# Tuning a minibinder against a Paenibacillus serine hydrolase

The target is a serine hydrolase from Paenibacillus, or possibly one domain of it. Its site is a largely hydrophobic β-strand flanked by helices.

Target sequence: MNYFNDLDDSKKGITIKHLLTMSSGLHYPGNEAMIPSKNWTKFVLEQPVEFEPGIQMKYSCGSSHILSAILQKATHMNTAEFAKKHLFAPLGINDFHWYQDTQGTAVGGFGLRMKIEDMLKFGVLYAQNGEWNSKQIIPAEWIARSIHNIPTLESQYGYQWWIMKSNKEECAENKTFYAMGMGGGRGQYIFVNQDRGLVAVFTTIISDDSLLPLQWFNNYILKE

Starting minibinder sequence: MTLEEAAKKLLEEMKKELQSIRSSRDPDDRVDMEVYVYDLKTGKEYVFRTRNGRKGLRKEFLER

The predicted pose of the binder on its target:
Amino acid sequence: MNYFNDLDDSKKGITIKHLLTMSSGLHYPGNEAMIPSKNWTKFVLEQPVEFEPGIQMKYSCGSSHILSAILQKATHMNTAEFAKKHLFAPLGINDFHWYQDTQGTAVGGFGLRMKIEDMLKFGVLYAQNGEWNSKQIIPAEWIARSIHNIPTLESQYGYQWWIMKSNKEECAENKTFYAMGMGGGRGQYIFVNQDRGLVAVFTTIISDDSLLPLQWFNNYILKE
Amino acid sequence: MTLEEAAKKLLEEMKKELQSIRSSRDPDDRVDMEVYVYDLKTGKEYVFRTRNGRKGLRKEFLER
């Protein structure tokens, strides 16, 4: 994967942390623009830089796709196969489907499907600081780093996790974090609060881009 | 309030949302919402299901 060798100088400062925190500065014109392209990774990398890497958060499915391509290059394995061996198998996740782009790269920004019971395992894994069945699957330090916002970005996003903020933002120390995927009139959410020891997964039908599942979790599952 | 009591209230909110969606859809369409909750302190899993279809709205609460 030599796309990175041909990047102009403004893009060479983009790091994996920038991609994880959605702060790469690359323009993303949306999935409707990327999907018809013949090479999704190239399409994303060729977009103009909107802002300096690391100074602002702007959500991009394209950034997640670049991460998939990077992992594939670095490991010489398709990202889905890598995840199956090192993450899904240890968690007992055997029934999943992961969409591929036109180049066969596992789609990093969407298209991973699995049973709701298996989605719950990801939340539990993070709530247990990366431990599963007495084995350390993800280093605890990485978990801790991943679930806090980056202060200089003024965003509520860590390493691929949204950080819930209350009206009394200091009270819970932003200890609730969540992942969400929406499309086709459906939404999937994983909520984790480590202090309360609670993990929730929602699969919903929502008439628009409603944040009702966030409200439902906060008002009914967390409870004071 | 217990998690079970909170679950009952959440199921009513989910029911309201499903009824709003169904009133704007073909009544033969089946629509589901599910919530799985895991309590690390007790090791218990709770399942909340709300289904709306041809035979009407159904609600389930299961402790596992």
């Amino acid at each position: 994967m030599n796309y990175f060798n041909d990047l102009d100088d403004s893009k060479k400062g983009i790091t994996i942390k920038h991609l994880l925190t959605m702060s790469s500065g690359l323009h993303y014109p949306g999935n409707e623009a990327m999907i018809p392209s013949k090479n999704w990774t190239k399409f994303v990398l060729e977009q103009p830089v909107e802002f300096e890497p690391g100074i602002q958060m702007k959500y991009s499915c394209g950034s997640s796709h670049i991460l998939s391509a990077i992992l594939q290059k670095a490991t010489h394995m398709n990202t889905a196969e890598f995840a199956k061996k090192h993450l899904f198998a240890p968690l007992g996740i055997n029934d999943f489907h992961w969409y591929q782009d036109t180049q066969g790269t596992a789609v990093g920004g969407f298209g991973l499907r699995m049973k709701i019971e298996d989605m719950l395992k990801f939340g539990v894994l993070y709530a247990q600081n990366g431990e599963w069945n007495s084995k350390q699957i993800i280093p605890a330090e990485w978990i801790a780093r991943s679930i806090h916002n980056i202060p200089t970005l003024e965003s509520q996003y860590g390493y691929q996790w949204w950080i819930m903020k209350s009206n009394k933002e200091e009270c819970a120390e932003n200890k609730t974090f969540y992942a969400m995927g929406m499309g086709g009139g459906r939404g999937q959410y994983i909520f984790v609060n480590q202090d309360r020891g609670l993990v929730a997964v929602f699969t919903t039908i929502i008439s628009d881009d409603s944040l009702l599942p966030l409200q439902w979790f906060n008002n009914y599952i967390l409870k004071e | 309030m217990t998690l079970e009591e909170a679950a009952k209230k959440l199921l009513e909110e989910m029911k309201k949302e499903l009824q709003s969606i169904r009133s704007s859809r073909d009544p033969d369409d089946r629509v589901d919402m599910e919530v799985y909750v895991y309590d690390l302190k007790t090791g218990k899993e709770y399942v909340f299901r709300t289904r709306n279809g041809r035979k009407g709205l159904r609600k389930e609460f299961l402790e596992r």

The binder has 64 residues, so every higher residue number below belongs to the target. Initially, the binder's first strand pairs with target Val199, Val201 and Thr203, while its first helix lies against target Trp216 and Tyr220. All structures and binding outcomes here are computed predictions, with no measurements behind them. Each candidate is built from and compared with the baseline, the best design so far.

## 1. p.Ile21Lys/p.Tyr36Arg/p.Asp39Asn

Binder helix residue Ile21 grazes target Ile205 to Ser207. On the binder strand, Tyr36 rests against Ile116 and Glu117, and Asp39 against Leu198.

Predicted affinity is essentially unchanged, so the baseline stays. Arg36 forms a salt bridge with Glu117, Asn39 still meets Leu198, and Lys21 remains peripheral. The new charge pair may only repay the cost of shedding water.

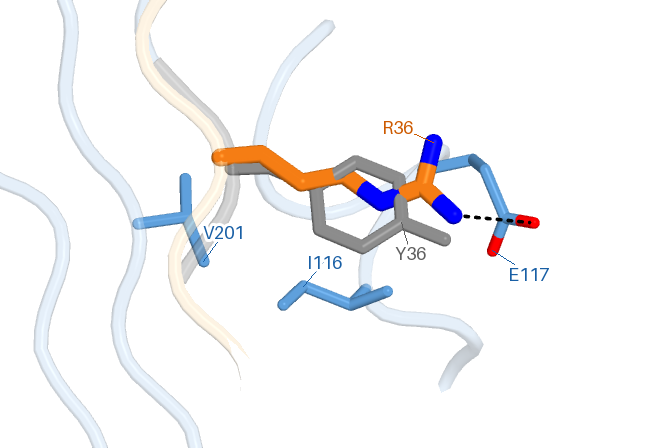
p.Tyr36Arg beside Ile116 and Glu117, with the old side chain gray, the new one orange and target residues blue. Only one of the repeated predictions is pictured each time, with dashes for its possible hydrogen bonds; a bond that most other predictions lack is treated as absent in the text.

## 2. p.Glu34Tyr/p.Tyr36Trp/p.Val37Met

Along the binder strand, Glu34 shares a backbone hydrogen bond with Thr203, Tyr36 contacts Ile116 and Glu117, and Val37 touches Ile221.

The predicted effect is neutral, and none is kept. Tyr34 reaches Ile116, Trp36 adds Leu120, and Met37 trades Ile221 for Ala200. Binder Leu10 loses Phe202, possibly offsetting the added aromatic contact.

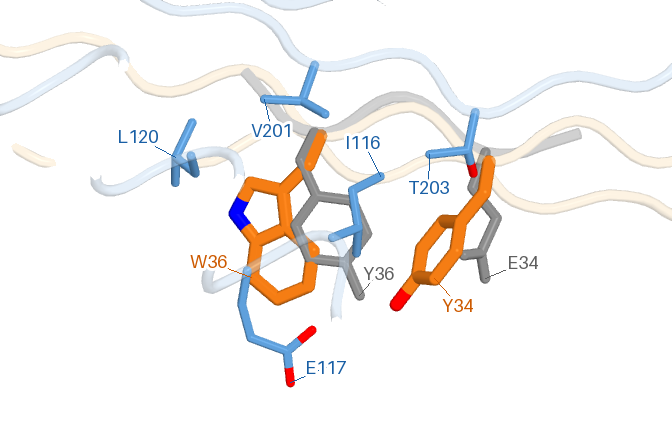
p.Glu34Tyr/p.Tyr36Trp with target Ile116, Glu117 and Leu120.

## 3. p.Lys9Glu/p.Glu13Val/p.Lys41Arg

Binder helix residues Lys9 and Glu13 lean on Tyr220, and loop residue Lys41 on Arg196.

The candidate draws level in the prediction and is set aside. Glu9 forms a salt bridge with Lys223, Val13 adds Trp216, and Arg41 hydrogen-bonds to the backbones of Asp195 and Arg196. Competition from water may limit the value of the polar additions.

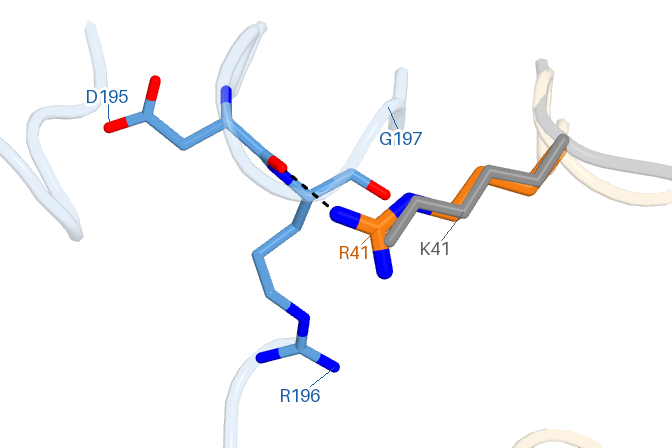
p.Lys41Arg near target Asp195 and Arg196.

## 4. p.Lys9Met/p.Leu10Lys/p.Glu17Val

On the binder helix, Lys9 touches Tyr220, Leu10 nestles among Phe202, Trp216, Tyr220 and Ile221, and Glu17 meets Leu212 and Trp216.

This candidate comes out behind in the prediction and is dropped. It cannot be placed reliably on the target. Burying the charge of Lys10 among hydrophobic residues is a plausible cause, though that mutation is not tested alone.

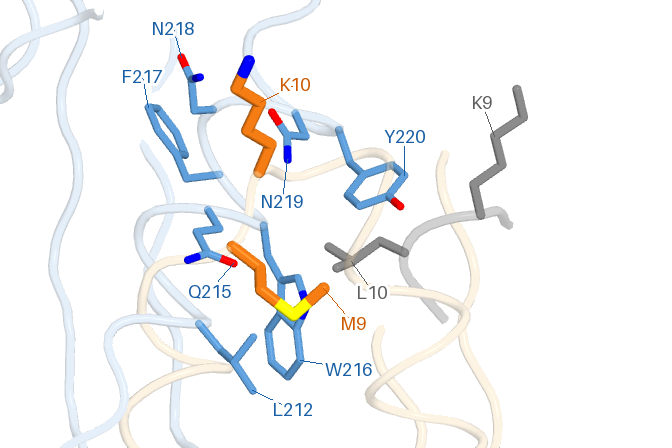
p.Lys9Met/p.Leu10Lys laid onto the baseline pose, near target Trp216 and Tyr220.

## 5. p.Glu13Trp/p.Met33Thr/p.Val37Tyr

Binder Glu13 contacts Tyr220 from the helix. From the strand, Met33 reaches Thr204 and Trp216, and Val37 meets Ile221.

The modelled interaction gets weaker, so the baseline stands. No trustworthy binding geometry emerges. Threonine may be too short to replace methionine, or the two new aromatic side chains may crowd the interface.

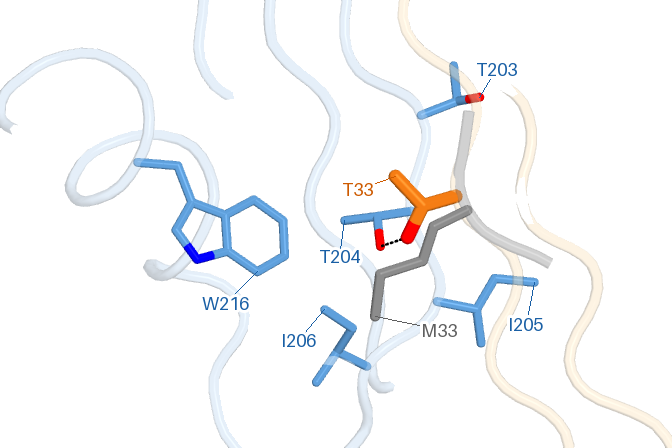
p.Met33Thr with target Thr204 and Trp216.

## 6. p.Ile21Leu/p.Tyr38Phe/p.Lys41Thr

Binder Ile21 skims Ile205 to Ser207, strand residue Tyr38 covers Leu120 and Val124, and Lys41 lies along Arg196.

Predicted affinity holds steady, and nothing carries forward. Leu21 settles against Ile206, while Thr41 only brushes Arg196 and Gly197. Phe38 preserves the tyrosine's contacts, suggesting that the ring matters more than its hydroxyl.

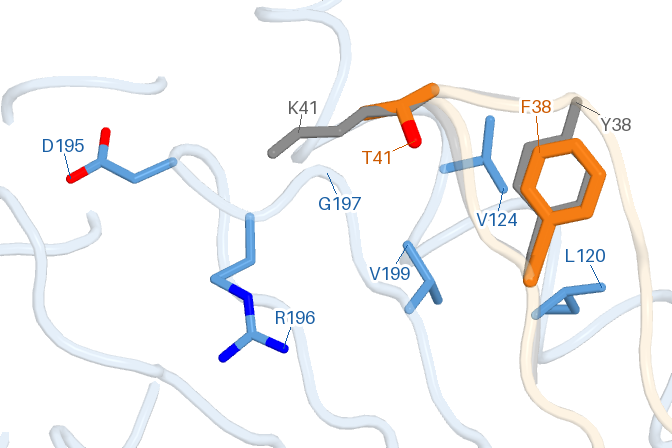
p.Tyr38Phe/p.Lys41Thr with target Leu120, Val124 and Arg196.

## 7. p.Met1Phe

The binder's N-terminal Met1 has no lasting target contact.

The modelled interaction is about as strong as before, so methionine stays. Phe1 merely grazes Glu224, probably too peripheral to bury its ring. Elsewhere, binder Arg25 gains polar contacts with Ser207 and Asp208, while Leu10 loses Phe202.

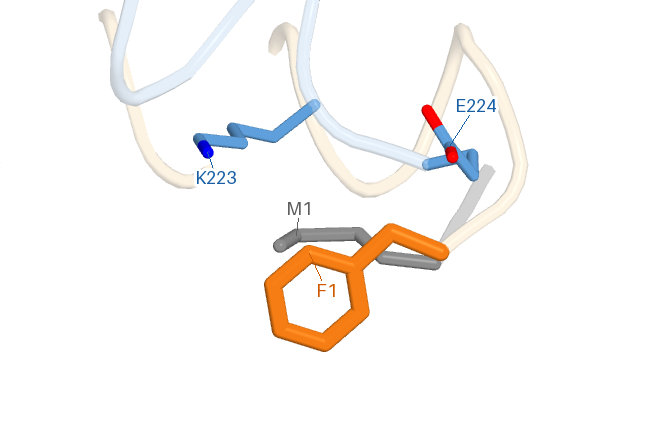
p.Met1Phe near target Lys223 and Glu224.

## 8. p.Tyr36Met

Binder Tyr36 lies against Ile116 and Glu117, its backbone bonded to Val201.

The prediction is a tie, leaving the baseline in place. Met36 keeps those contacts, so a ring appears dispensable here. The binder shifts, gaining salt bridges from Arg25 to Asp208 and Arg49 to Glu117, but separating Leu10 from Phe202.

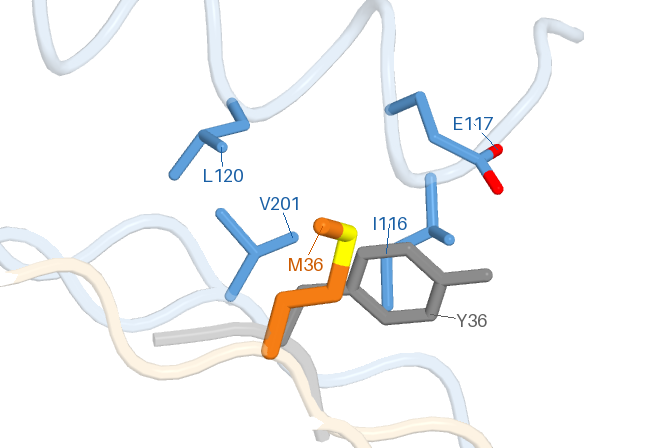
p.Tyr36Met beside target Ile116 and Glu117.

## 9. p.Leu10Met

Binder Leu10 occupies the hydrophobic patch formed by Phe202, Trp216, Tyr220 and Ile221.

This mutation is predicted to stabilize the complex and enters the baseline. Met10 keeps the same partners, but the binder repositions: Leu3 meets Leu198, Arg30 meets Ile205, and Glu17 hydrogen-bonds to Trp216, while Val37 loses Ile221. Unbranched, flexible methionine probably lets the helix settle more comfortably while keeping the patch nonpolar.

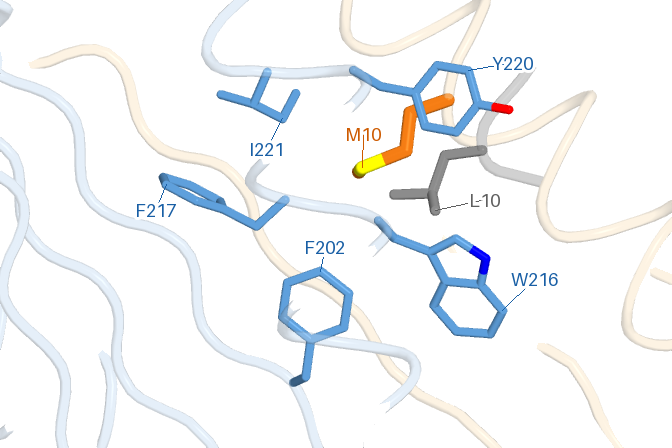
p.Leu10Met among target Phe202, Trp216, Tyr220 and Ile221.

## 10. p.Ala7Ser/p.Met14Ser/p.Val37Leu

In the binder helix, Ala7 brushes Ile221 and Met14 contacts Phe202 and Trp216. Strand residue Val37 now only skims Leu198 to Ala200.

Predicted affinity increases, and all three mutations join the baseline. The binder shifts again, with Ser7 still near Ile221, Ser14 against Trp216 and Leu37 seated on Ala200. A smaller helix residue and a larger strand residue may fit the surface better together, but their contributions cannot be separated.

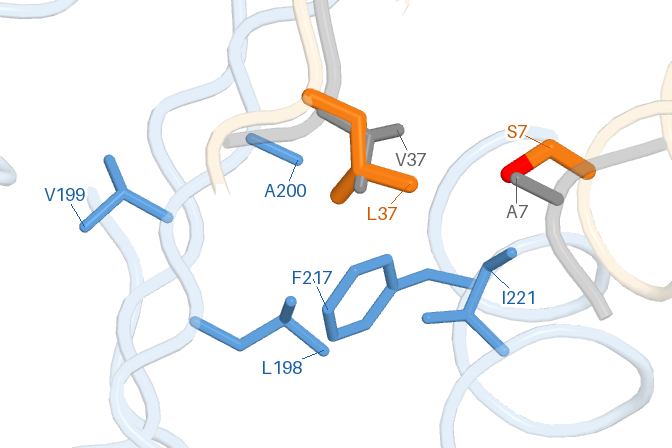
p.Ala7Ser/p.Val37Leu with target Ala200 and Ile221.

## 11. p.Glu17Lys

Binder Glu17 rests against Trp216 and hydrogen-bonds to it.

The predicted effect is negative, so glutamate stays. Lys17 contacts Ile206 instead. As the binder moves, Leu18 loses Ile206 and Trp216, and Tyr36 loses a hydrogen bond to Glu117. Lysine's side chain cannot accept a hydrogen bond from the indole NH, which may unseat the helix.

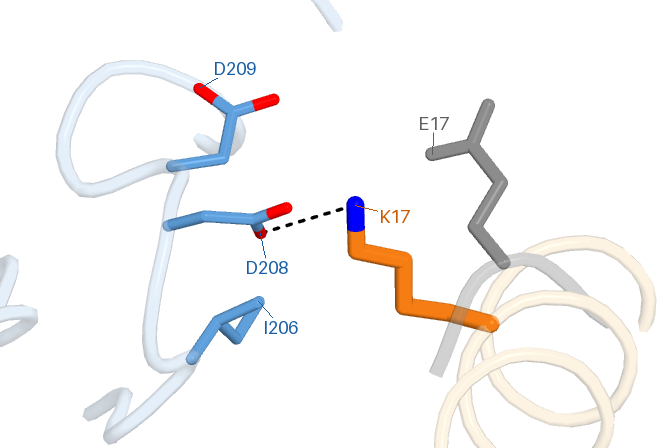
p.Glu17Lys near target Ile206, Asp208 and Asp209, with the old binder laid onto the new pose.

## 12. p.Lys41Thr

Binder Lys41 touches Arg196 and hydrogen-bonds to the Asp195 backbone.

Little changes in predicted affinity, and the baseline is retained. Thr41 gives up that bond and only grazes Arg196 and Gly197. As in candidate 6, the lysine's contacts seem to contribute little.

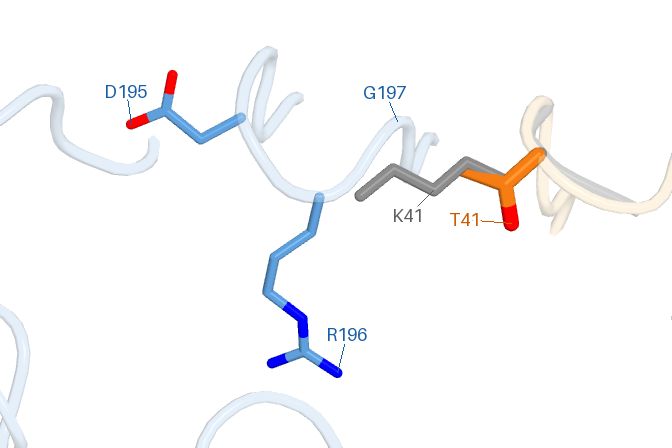
p.Lys41Thr beside target Asp195, Arg196 and Gly197.

## 13. p.Ile21Lys/p.Glu34Asp/p.Tyr36Arg

Binder Ile21 lightly touches Ile206 and Leu212. Glu34 and Tyr36 both contact Ile116, and Tyr36 hydrogen-bonds to Glu117.

Together these mutations are predicted to destabilize the complex, and they are discarded. The contacts do not explain why: Lys21 meets Leu212, Asp34 keeps its partners, and Arg36 forms a salt bridge with Glu117. Lys21 and Arg36 are tolerated in candidate 1, so suspicion falls on aspartate, a poor strand former, although the baseline also differs.

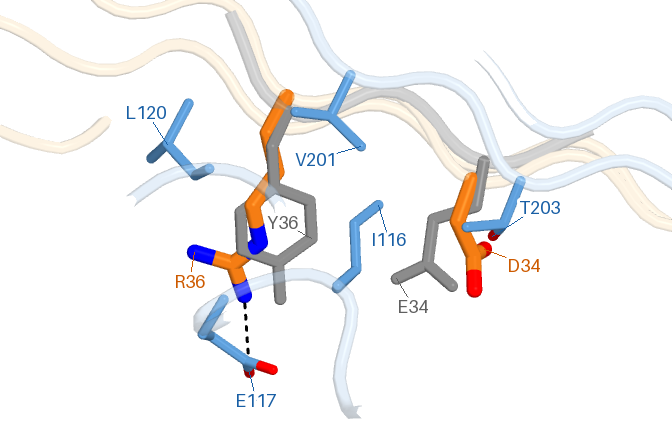
p.Glu34Asp/p.Tyr36Arg with target Ile116, Glu117 and Thr203.

## 14. p.Ile21Tyr/p.Leu37Met/p.Tyr38Trp

Binder Ile21 skims Ile206 and Leu212, Leu37 sits on Ala200, and Tyr38 covers Leu120 and Val124.

Predicted affinity decreases sharply, and the baseline stands. Tyr21 finds no steady partner, Met37 adds Ile221, and Trp38 keeps the tyrosine's neighbours. The binder shifts, moving Leu40 from Ala127 and Gln128 to Val124 and breaking the hydrogen bond between Tyr36 and Glu117. The bulkier indole may displace the adjoining loop, though the other mutations could contribute.

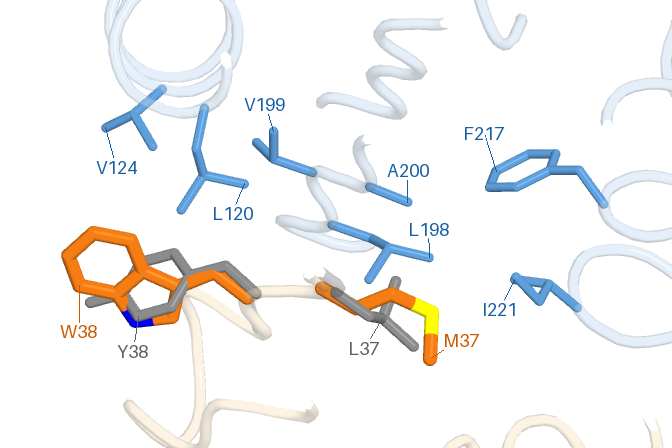
p.Leu37Met/p.Tyr38Trp with target Leu120, Val124, Ala200 and Ile221.

## 15. p.Leu3Met/p.Ser7Thr/p.Glu45Arg

Early in the binder helix, Leu3 contacts Leu198 and Ser7 brushes Ile221. Glu45, on the second strand, grazes Leu120.

The candidate comes out far behind in the prediction and is rejected. All three positions keep their partners, and binder Met33 even gains Phe202, so the contacts leave the loss unexplained.

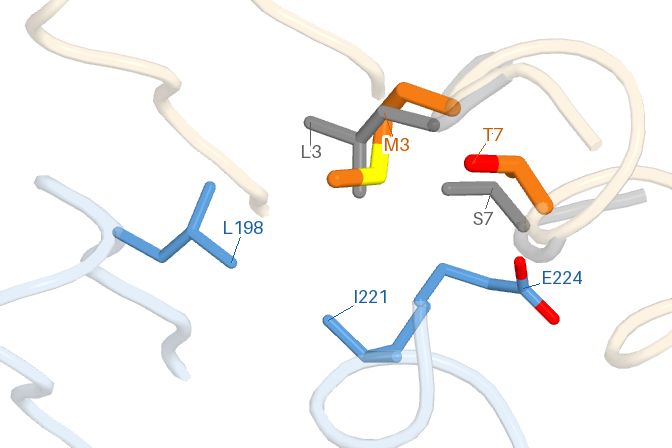
p.Leu3Met/p.Ser7Thr near target Leu198 and Ile221.

## 16. p.Met10Gln/p.Asp32Ala/p.Leu40Phe

Binder Met10 fills the patch around Phe202 and Trp216, and Asp32 pairs with the Ile205 backbone. Leu40 touches Ala127 and Gln128 while its backbone bonds to Gly197.

The modelled interaction gets much weaker, and the mutations are dropped. Without a dependable pose, explanations are tentative: glutamine may be too polar for the patch, or phenylalanine too bulky for the loop.

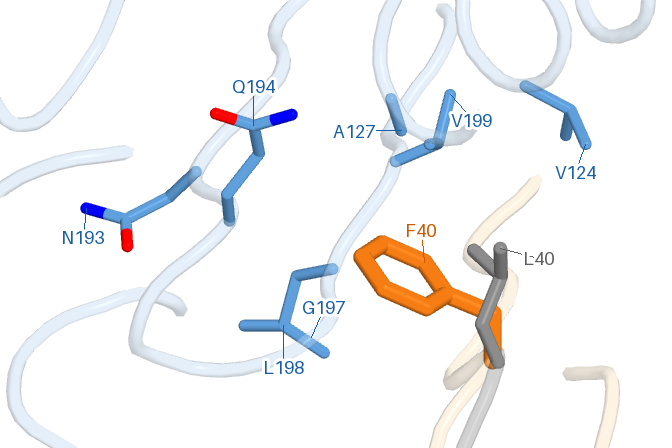
p.Leu40Phe near target Val124, Ala127 and Gly197.

## What the target wants from a binder

The best design is candidate 10, which carries p.Ala7Ser/p.Leu10Met/p.Met14Ser/p.Val37Leu and comes out far ahead of the start in the prediction, with a confidently modelled interface.

Final sequence: MTLEEASKKMLEESKKELQSIRSSRDPDDRVDMEVYLYDLKTGKEYVFRTRNGRKGLRKEFLER

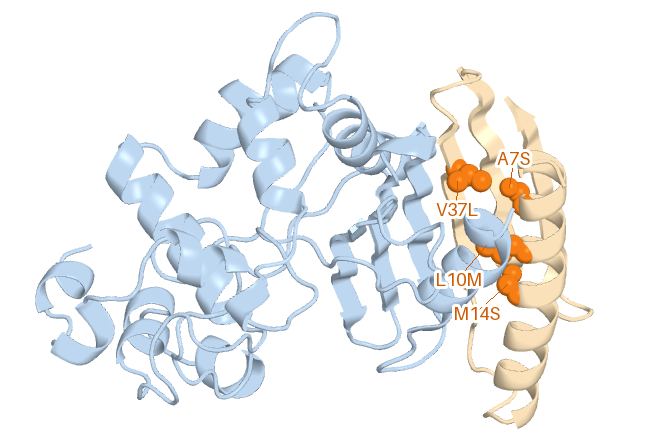
The final complex, with the target pale blue, the binder pale orange and side chains that differ from the start as orange spheres.

The predictions favor a binder whose residues 32 to 40 pair with the backbone of target Gly197 to Ile205. Along this stretch, nonpolar Met33, Val35, Leu37 and Leu40 cover the target, with a tyrosine-sized ring at 38 against Leu120 and Val124. On the binder helix, the clearest preferences are flexible, hydrophobic methionine at 10 and hydrogen-bond-accepting glutamate at 17, both facing Trp216. Ser7, Ser14 and Leu37 are supported only as a set.

Binder positions 1, 36 and 41 tolerate substitution, and extra salt bridges bring no evident predicted gain. The predictions argue against lysine at 17 and, less certainly because the mutations come in groups, against polar residues at 10, aspartate at 34 and larger aromatics at 37, 38 or 40.